# Designing a minibinder against a bacterial DUF4160 protein

The surface to be covered lies on a bacterial DUF4160 domain-containing protein. It consists of strands, where basic side chains mix with aromatic and aliphatic ones, and neighbouring loops that carry acidic groups. No binding was measured: every structure and effect described here comes from computational prediction.

Target sequence: MPTLRIDGYKFRFYSSDQLEPQHVHVLRDKNVAKIWLRPVSVQYNRGYRSEELNAILRLTRENQAVLLEAWYGYFSK

Starting binder, 86 residues: MNIYELVVDKLFDHYGISESARRAAAAEIMREVNAALANGDSKEDIFIIISMGFRKFFMLNGLKPPSDEEAWNLLEKYYKEFEKLQ

This is the structural model for those sequences.
């Protein structure tokens, strides 16, 4: 499972298929957010406070191209 | 049988999925879980693996999957229950 580490966050793509739109999970400590990539938006948030979640969204938007490239590179094979 | 296998079975039971109907999906989920355990991945990583495998099962069978929040809440509940028995 491809993993990118950005600013202390783990951006990770889990299994499997393309039954859902492009997305990434963002993990730190015990917190998890599932974030769509087209467009960038939160699907669900487990434990992040609003201020940190907004920072994660900004970080995701800033790295959207790299994250999408990683998604297509992983699932197109 | 590790704790995650018990949790996966309990989750399928919760949704009334028979042992024969779940067999292939449960095996696929546990293959990924065991790989994640060998890699030292966190409980949160493994919960995501299980949740995504369940969503795939429901969608492939024409069923509406539970919300991600519902799935996570059940995973936490069952993990906690089985953790006490260990």
């Amino acid at each position: 499972m491809p993993t990118l580490r950005i600013d202390g966050y783990k951006f990770r793509f889990y299994s499997s298929d393309q039954l859902e739109p492009q997305h990434v999970h963002v993990l730190r400590d015990k917190n998890v957010a599932k974030i769509w990539l087209r467009p960038v938006s939160v699907q669900y948030n487990r434990g992040y406070r609003s201020e940190e979640l907004n920072a994660i969204l900004r970080l995701t938007r800033e790295n959207q191209a790299v994250l999408l490239e990683a998604w297509y590179g992983y699932f197109s094979k | 049988m590790n704790i995650y296998e018990l949790v996966v079975d309990k989750l399928f039971d919760h949704y009334g999925i028979s042992e024969s109907a779940r067999r292939a999906a449960a095996a696929e989920i546990m293959r990924e879980v065991n790989a994640a355990l060998a890699n030292g991945d966190s409980k949160e990583d493994i919960f995501i693996i299980i949740s995504m495998g369940f969503r795939k099962f429901f969608m492939l069978n024409g069923l509406k999957p539970p919300s991600d929040e519902e799935a996570w809440n059940l995973l936490e509940k069952y993990y906690k229950e089985f953790e006490k028995l260990q």

The binder presents helix 3 to target Y14, H25, L27 and V32 and to the loop around L19. Helix 4 faces target K34, Y44 and R46, while helix 2 reaches target S15.

All mutations are in the binder. Each mutant is built on and compared with the reference, the best design so far, and its mutations are kept only if it becomes the new reference.

## Mutant 1

What happens with R55N and M59N in helix 3 and E69H in helix 4?

Prediction: The modelled interaction gets weaker. R55 forms a salt bridge with target E20, whereas the shorter, neutral asparagine finds no lasting partner. N59 still rests against target L19, and position 69 stays peripheral. The lost charge pair is a plausible cause.

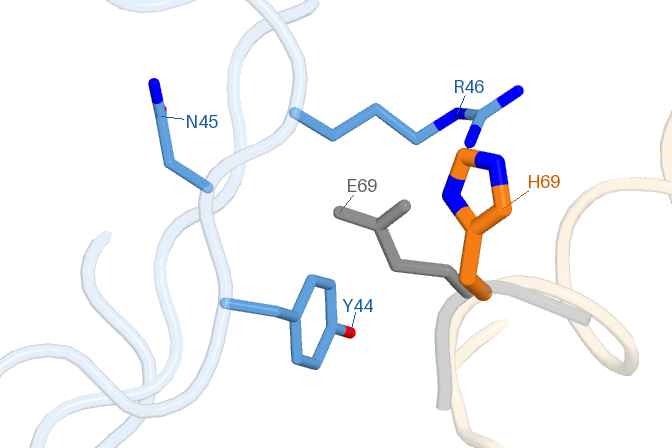
E69H near target Y44 and R46, with the old side chain gray, the new one orange and target residues blue. In every panel, a dashed line is a polar contact in that particular model; a bond that most other predictions lack is treated as absent in the text.

## Mutant 2

How does the binder respond to D41Q in a loop, L60G in helix 3 and E69K in helix 4?

Prediction: Computed binding goes down. Neutral Q41 gives up the salt bridge to target R12, glycine has no side chain to lay against target L19, and K69 makes no persistent contact. Binder K56 gains a salt bridge with target D17, apparently too little to compensate.

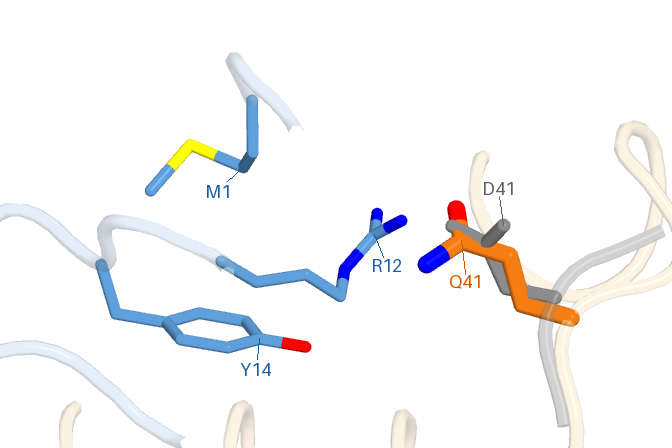
D41Q beside target M1, R12 and Y14.

## Mutant 3

What follows from N39L in helix 2, D45E in helix 3 and E76K in helix 4?

Prediction: A large predicted loss. Position 39 had little contact to lose. The longer E45 keeps aspartate's salt bridges to target K10 and R12, but trades its hydrogen bond and packing with Y14 for contact with L27. E76K replaces an acid paired with target R46 by a like charge, and binder N73 also lets go of that arginine.

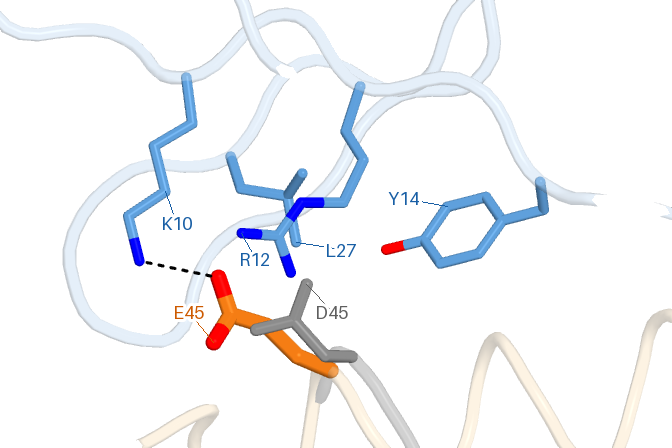
D45E among target K10, R12, Y14 and L27.

## Mutant 4

What is the effect of I48T, M59I and L60V, all in helix 3?

Prediction: This mutant underperforms in silico. I48 nestles among target Y14, H25, L27 and V32, while the smaller, more polar threonine reaches only Y14 and H25. I59 keeps its contact with target L19, but V60 merely grazes it. Reduced hydrophobic coverage may explain the result.

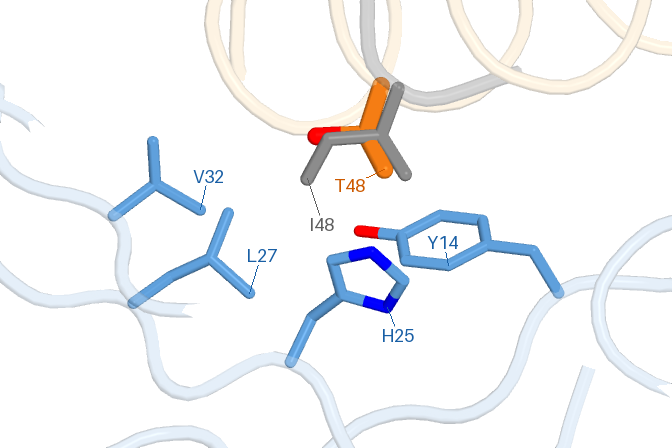
I48T with target Y14, H25, L27 and V32.

## Mutant 5

How do I49V and K56L in helix 3 combine with W72E in helix 4?

Prediction: The combination is predicted to be severely damaging. In the reference, I49 touches target M1 and Y14, K56 touches L19, and W72 lies against V32 and R46. The mutant cannot be placed reliably on the target, so its contacts offer no explanation. Exchanging a broad aromatic ring for an acid is the most drastic chemical change here.

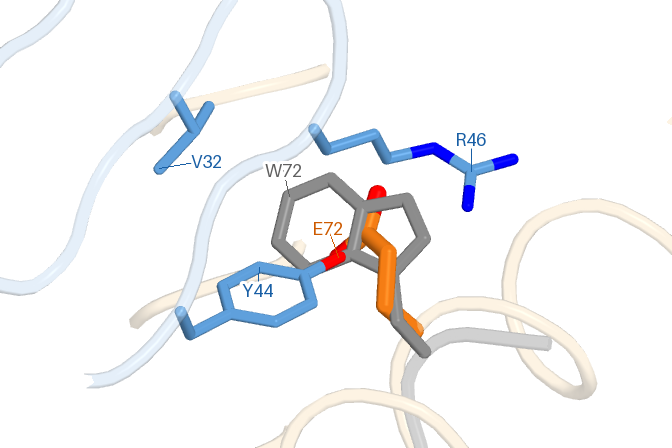
W72E near target V32, Y44 and R46.

## Mutant 6

What do I46H and S51I in helix 3 do alongside N73D in helix 4?

Prediction: The modelled interaction gets stronger. Binder positions 46 and 51 have no sustained target contact before or after. N73D turns a hydrogen bond with target R46 into a salt bridge, joining binder E76 at that arginine. Elsewhere, binder K56 pairs with target D17, and binder D68 loses its hydrogen bond to target Q43. The added acid is a likely contributor, though it is not tested alone. This mutant becomes the reference.

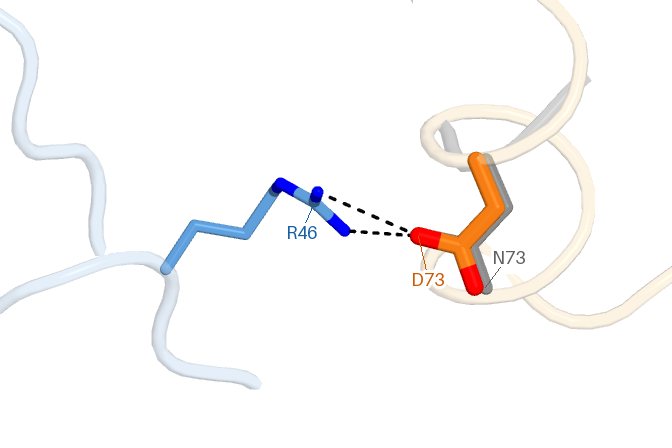
N73D beside target R46.

## Mutant 7

What comes of E44K and M52Q in helix 3?

Prediction: A large predicted gain. Binder K44 lies along target K30 and V32, as the glutamate did. M52 only leaned on target H25; glutamine keeps that contact and adds hydrogen bonds to target D17, E20, H23 and K34. An amide can both donate and accept hydrogen bonds, which suits this cluster of mixed charges.

Binder K56 shifts from target D17 to S16, and binder D68 regains target Q43. The glutamine network is the most visible change, but the credit belongs to the pair of mutations. Both enter the reference.

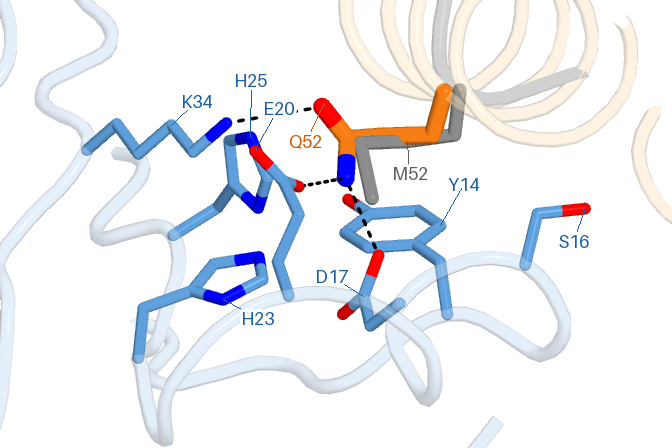
M52Q among target D17, E20, H23, H25 and K34.

## Mutant 8

What happens with A36I in helix 2, M59H in helix 3 and D68E in helix 4?

Prediction: Computed binding drops sharply. I36 makes fuller contact with target M1, but H59 abandons the methionine's contacts with target L19 and E20. E68 retains aspartate's links to target K34, Q43 and Y44, yet its extra length brings it near E20, where repulsion is possible. Binder D45 also loses target K10.

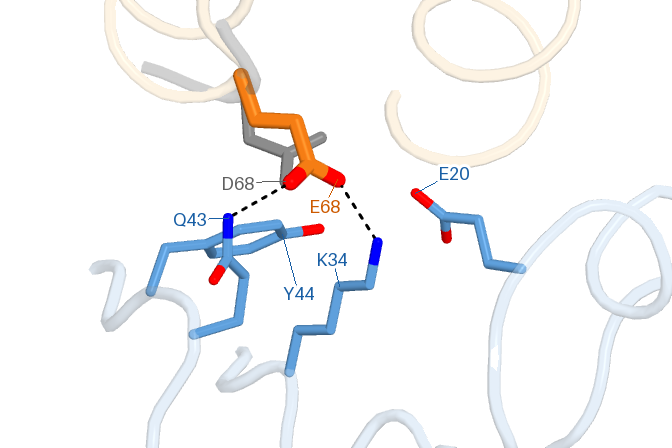
D68E with target E20, K34, Q43 and Y44.

## Mutant 9

How does the design fare with E32D in helix 2 and K44E in helix 3?

Prediction: It underperforms heavily in silico. The shorter D32 loses the hydrogen bond to target S15. Binder E44 touches the same target residues as the lysine, K30 and V32, while binder Q52 loses its bond to target K34. Restoring glutamate may forfeit part of the previous gain, but the contacts do not show why, and E32D prevents a clean test.

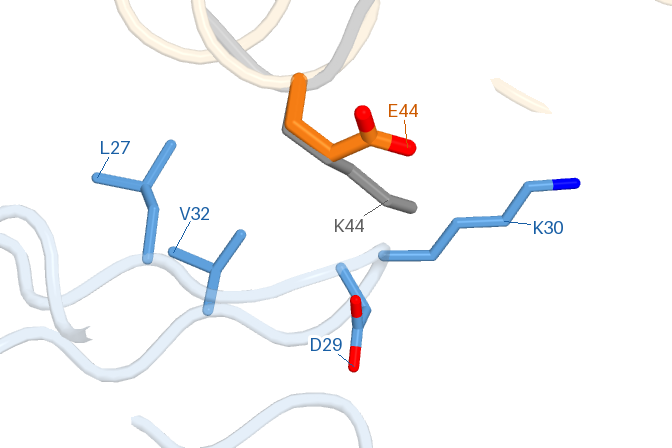
K44E near target D29, K30 and V32.

## Mutant 10

What is the effect of A36D in helix 2 with D45F in helix 3?

Prediction: The modelled interaction gets much weaker. D36 picks up a salt bridge with target R12. F45 lies against target K10, R12 and L27 but cannot replace aspartate's charge pairing, and binder Q52 loses its bonds to target D17 and E20. An acid elsewhere does not appear to make up for these losses.

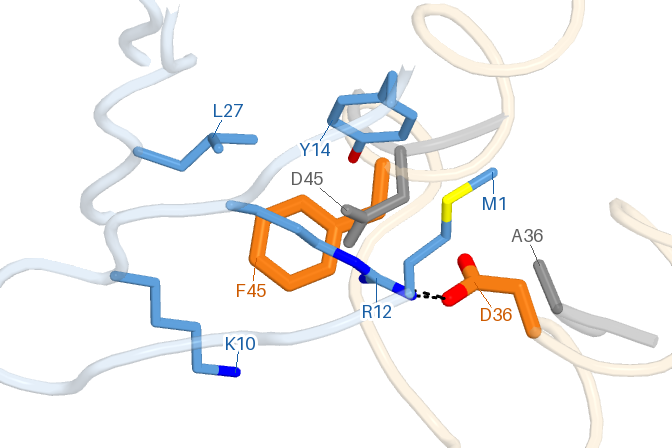
D45F and A36D with target M1, K10, R12 and Y14.

## Mutant 11

What follows from D41I in the loop and E76D in helix 4?

Prediction: A large predicted loss follows. I41 touches target M1 in place of the salt bridge to R12, while D76 stays paired with target R46. Binder D45 loses target K10, and binder Q52 loses target H23. As in mutant 2, removing the loop's acid may leave the basic patch poorly matched.

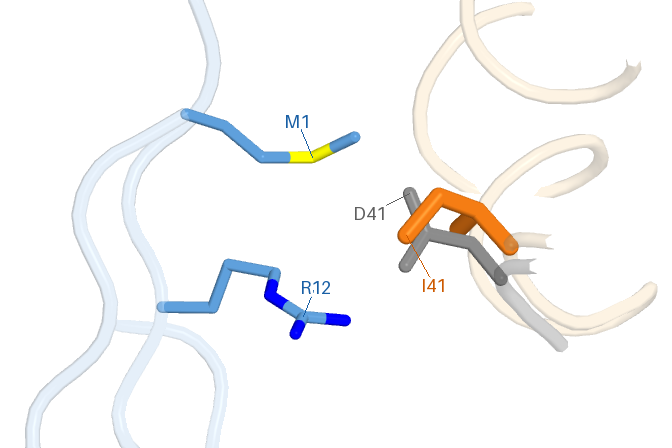
D41I beside target M1 and R12.

## Mutant 12

What do I48F and Q52R in helix 3 do together with W72F in helix 4?

Prediction: They are predicted to be highly damaging. No trustworthy binding arrangement emerges, so the cause is uncertain. Larger side chains could crowd the hydrophobic site of I48 and the polar site of Q52. Phenylalanine also lacks the ring NH with which W72 can hydrogen-bond to target Y44, a bond present in the reference.

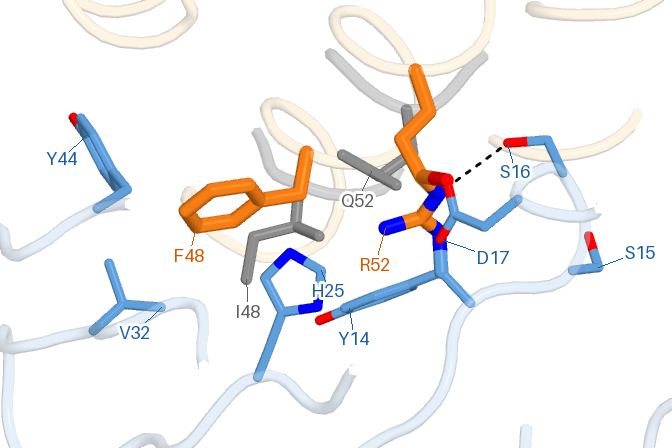
Q52R and I48F near target Y14, D17, H25 and V32.

## Mutant 13

How does helix 3 respond to K44Y, Q52E and L60I?

Prediction: Computed binding falls steeply. The binder's new tyrosine touches target K30 but not V32, and I60 keeps target L19. E52 bonds with target H25 and K34, but loses glutamine's bonds to D17, E20 and H23 and puts a negative charge near E20. Binder D68 also loses its salt bridge to target K34. A carboxylate normally cannot donate hydrogen bonds, so it probably suits this cluster less well.

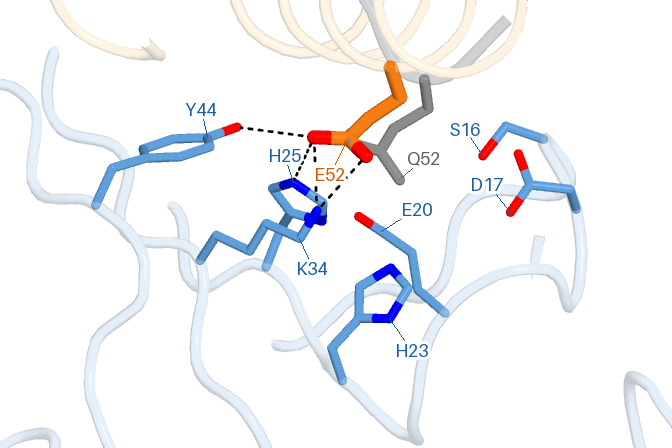
Q52E among target D17, E20, H23, H25 and K34.

## Mutant 14

What comes of D45N and G53K in helix 3?

Prediction: The mutant falls far short of the reference in silico. N45 hydrogen-bonds to target R12 and Y14, but the salt bridges to K10 and R12 are gone, as is the one from binder D41. K53 only brushes target S15 and S16. Since asparagine resembles aspartate in shape, the missing charge is a reasonable suspect.

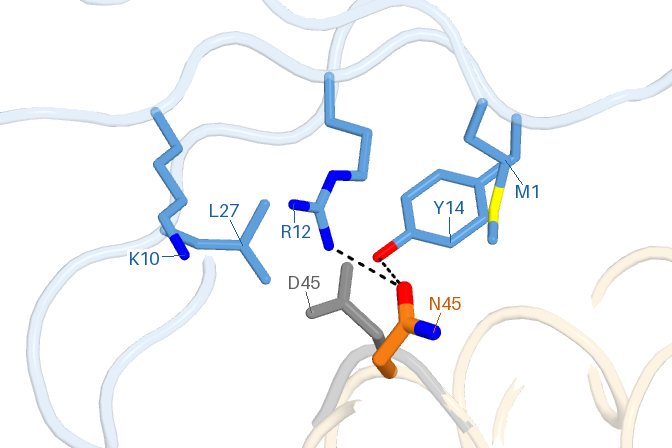
D45N with target K10, R12 and Y14.

## Mutant 15

What happens when helix 3 carries I48F and I49L?

Prediction: A large predicted loss, with no dependable placement of the binder. In the reference, these isoleucines together cover target M1, Y14, H25, L27 and V32. Both replacements are hydrophobic, which suggests that shape matters too, although no contacts are available to confirm it.

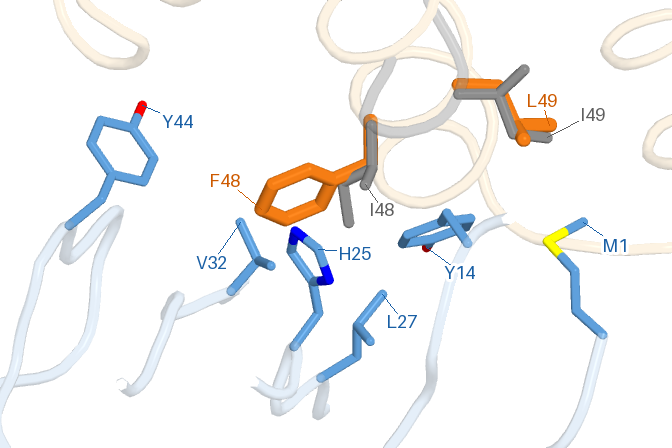
I48F and I49L near target M1, Y14, H25, L27 and V32.

## Mutant 16

What is the effect of W72D and D73E in helix 4?

Prediction: The modelled interaction weakens greatly. D72 forms a salt bridge with target R46 and keeps a hydrogen bond to Y44, but loses tryptophan's contact with V32. E73 no longer holds target R46. The acid partner has in effect moved, probably at the cost of the ring's broad packing surface.

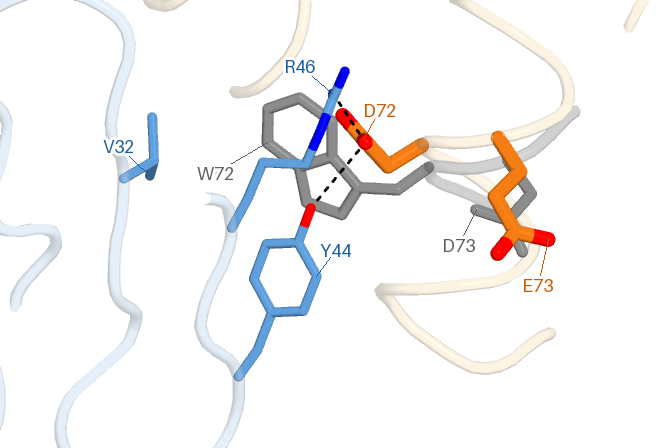
W72D and D73E with target V32, Y44 and R46.

## Mutant 17

How do A36V in helix 2, I48A in helix 3 and D68S in helix 4 fare?

Prediction: Computed binding goes down substantially. V36 gains contact with target M1, but A48 retains only target Y14, leaving H25, L27 and V32. S68 still touches target Y44 but loses the bonds to K34 and Q43. Either truncation could be costly.

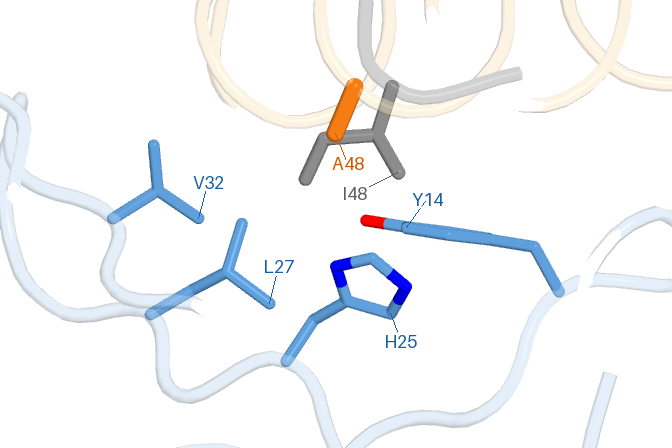
I48A with target Y14, H25, L27 and V32.

## Mutant 18

What follows from I49L in helix 3 and D68Q in helix 4?

Prediction: The pair is predicted to be very damaging. L49 keeps target Y14 but loses M1, and neutral Q68 keeps target Y44 but loses K34 and Q43. Binder I48 also slips off target L27 and V32, and binder D45 off K10, suggesting a disturbance beyond the mutated sites.

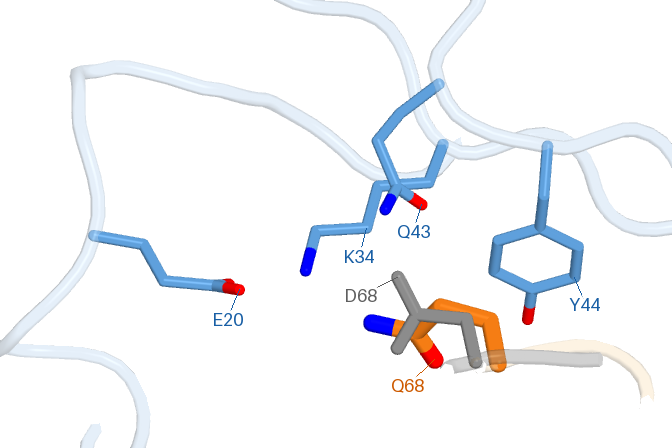
D68Q near target K34, Q43 and Y44.

## The final design

Mutant 7 is the best design overall, carrying E44K, I46H, S51I, M52Q and N73D. It far outperforms the starting binder in silico, and its interface is modelled with confidence.

Final sequence: MNIYELVVDKLFDHYGISESARRAAAAEIMREVNAALANGDSKKDHFIIIIQGFRKFFMLNGLKPPSDEEAWDLLEKYYKEFEKLQ

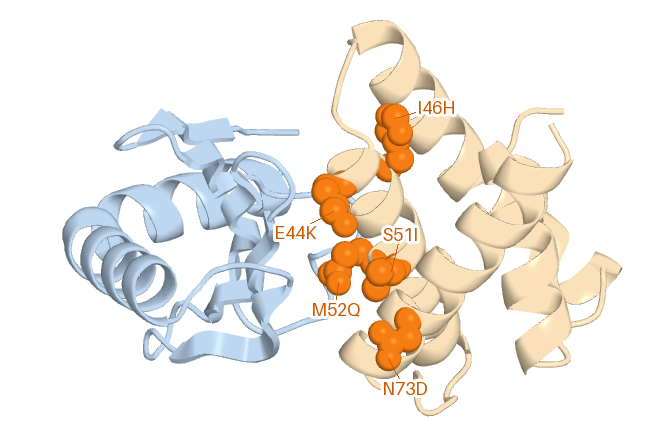
The final complex, with the target pale blue, the binder pale orange and side chains that differ from the start as orange spheres.

## What this target wants

Because every mutant combines mutations, preferences at single positions are inferences. The predictions favor a hydrophobic centre, with binder I48 and I49 around target Y14 and W72 across target V32, Y44 and R46. Binder M59 and L60 cover target L19.

Around that centre, they favor acids facing the target's bases: binder D41 at R12, D45 at K10 and R12, D68 at K34, and D73 and E76 at R46. The mixed cluster of target D17, E20, H23 and K34 appears best served by a neutral amide, binder Q52. Binder R55 pairs with target E20, binder E32 bonds to target S15, and lysine is favored at binder position 44, for reasons the contacts leave open.

The predictions argue against shrinking or enlarging binder I48, replacing W72, charging position 52, or neutralizing the interface acids. Even lengthening D45, D68 or D73 to glutamate accompanies large predicted losses, so reach deserves as much attention as charge.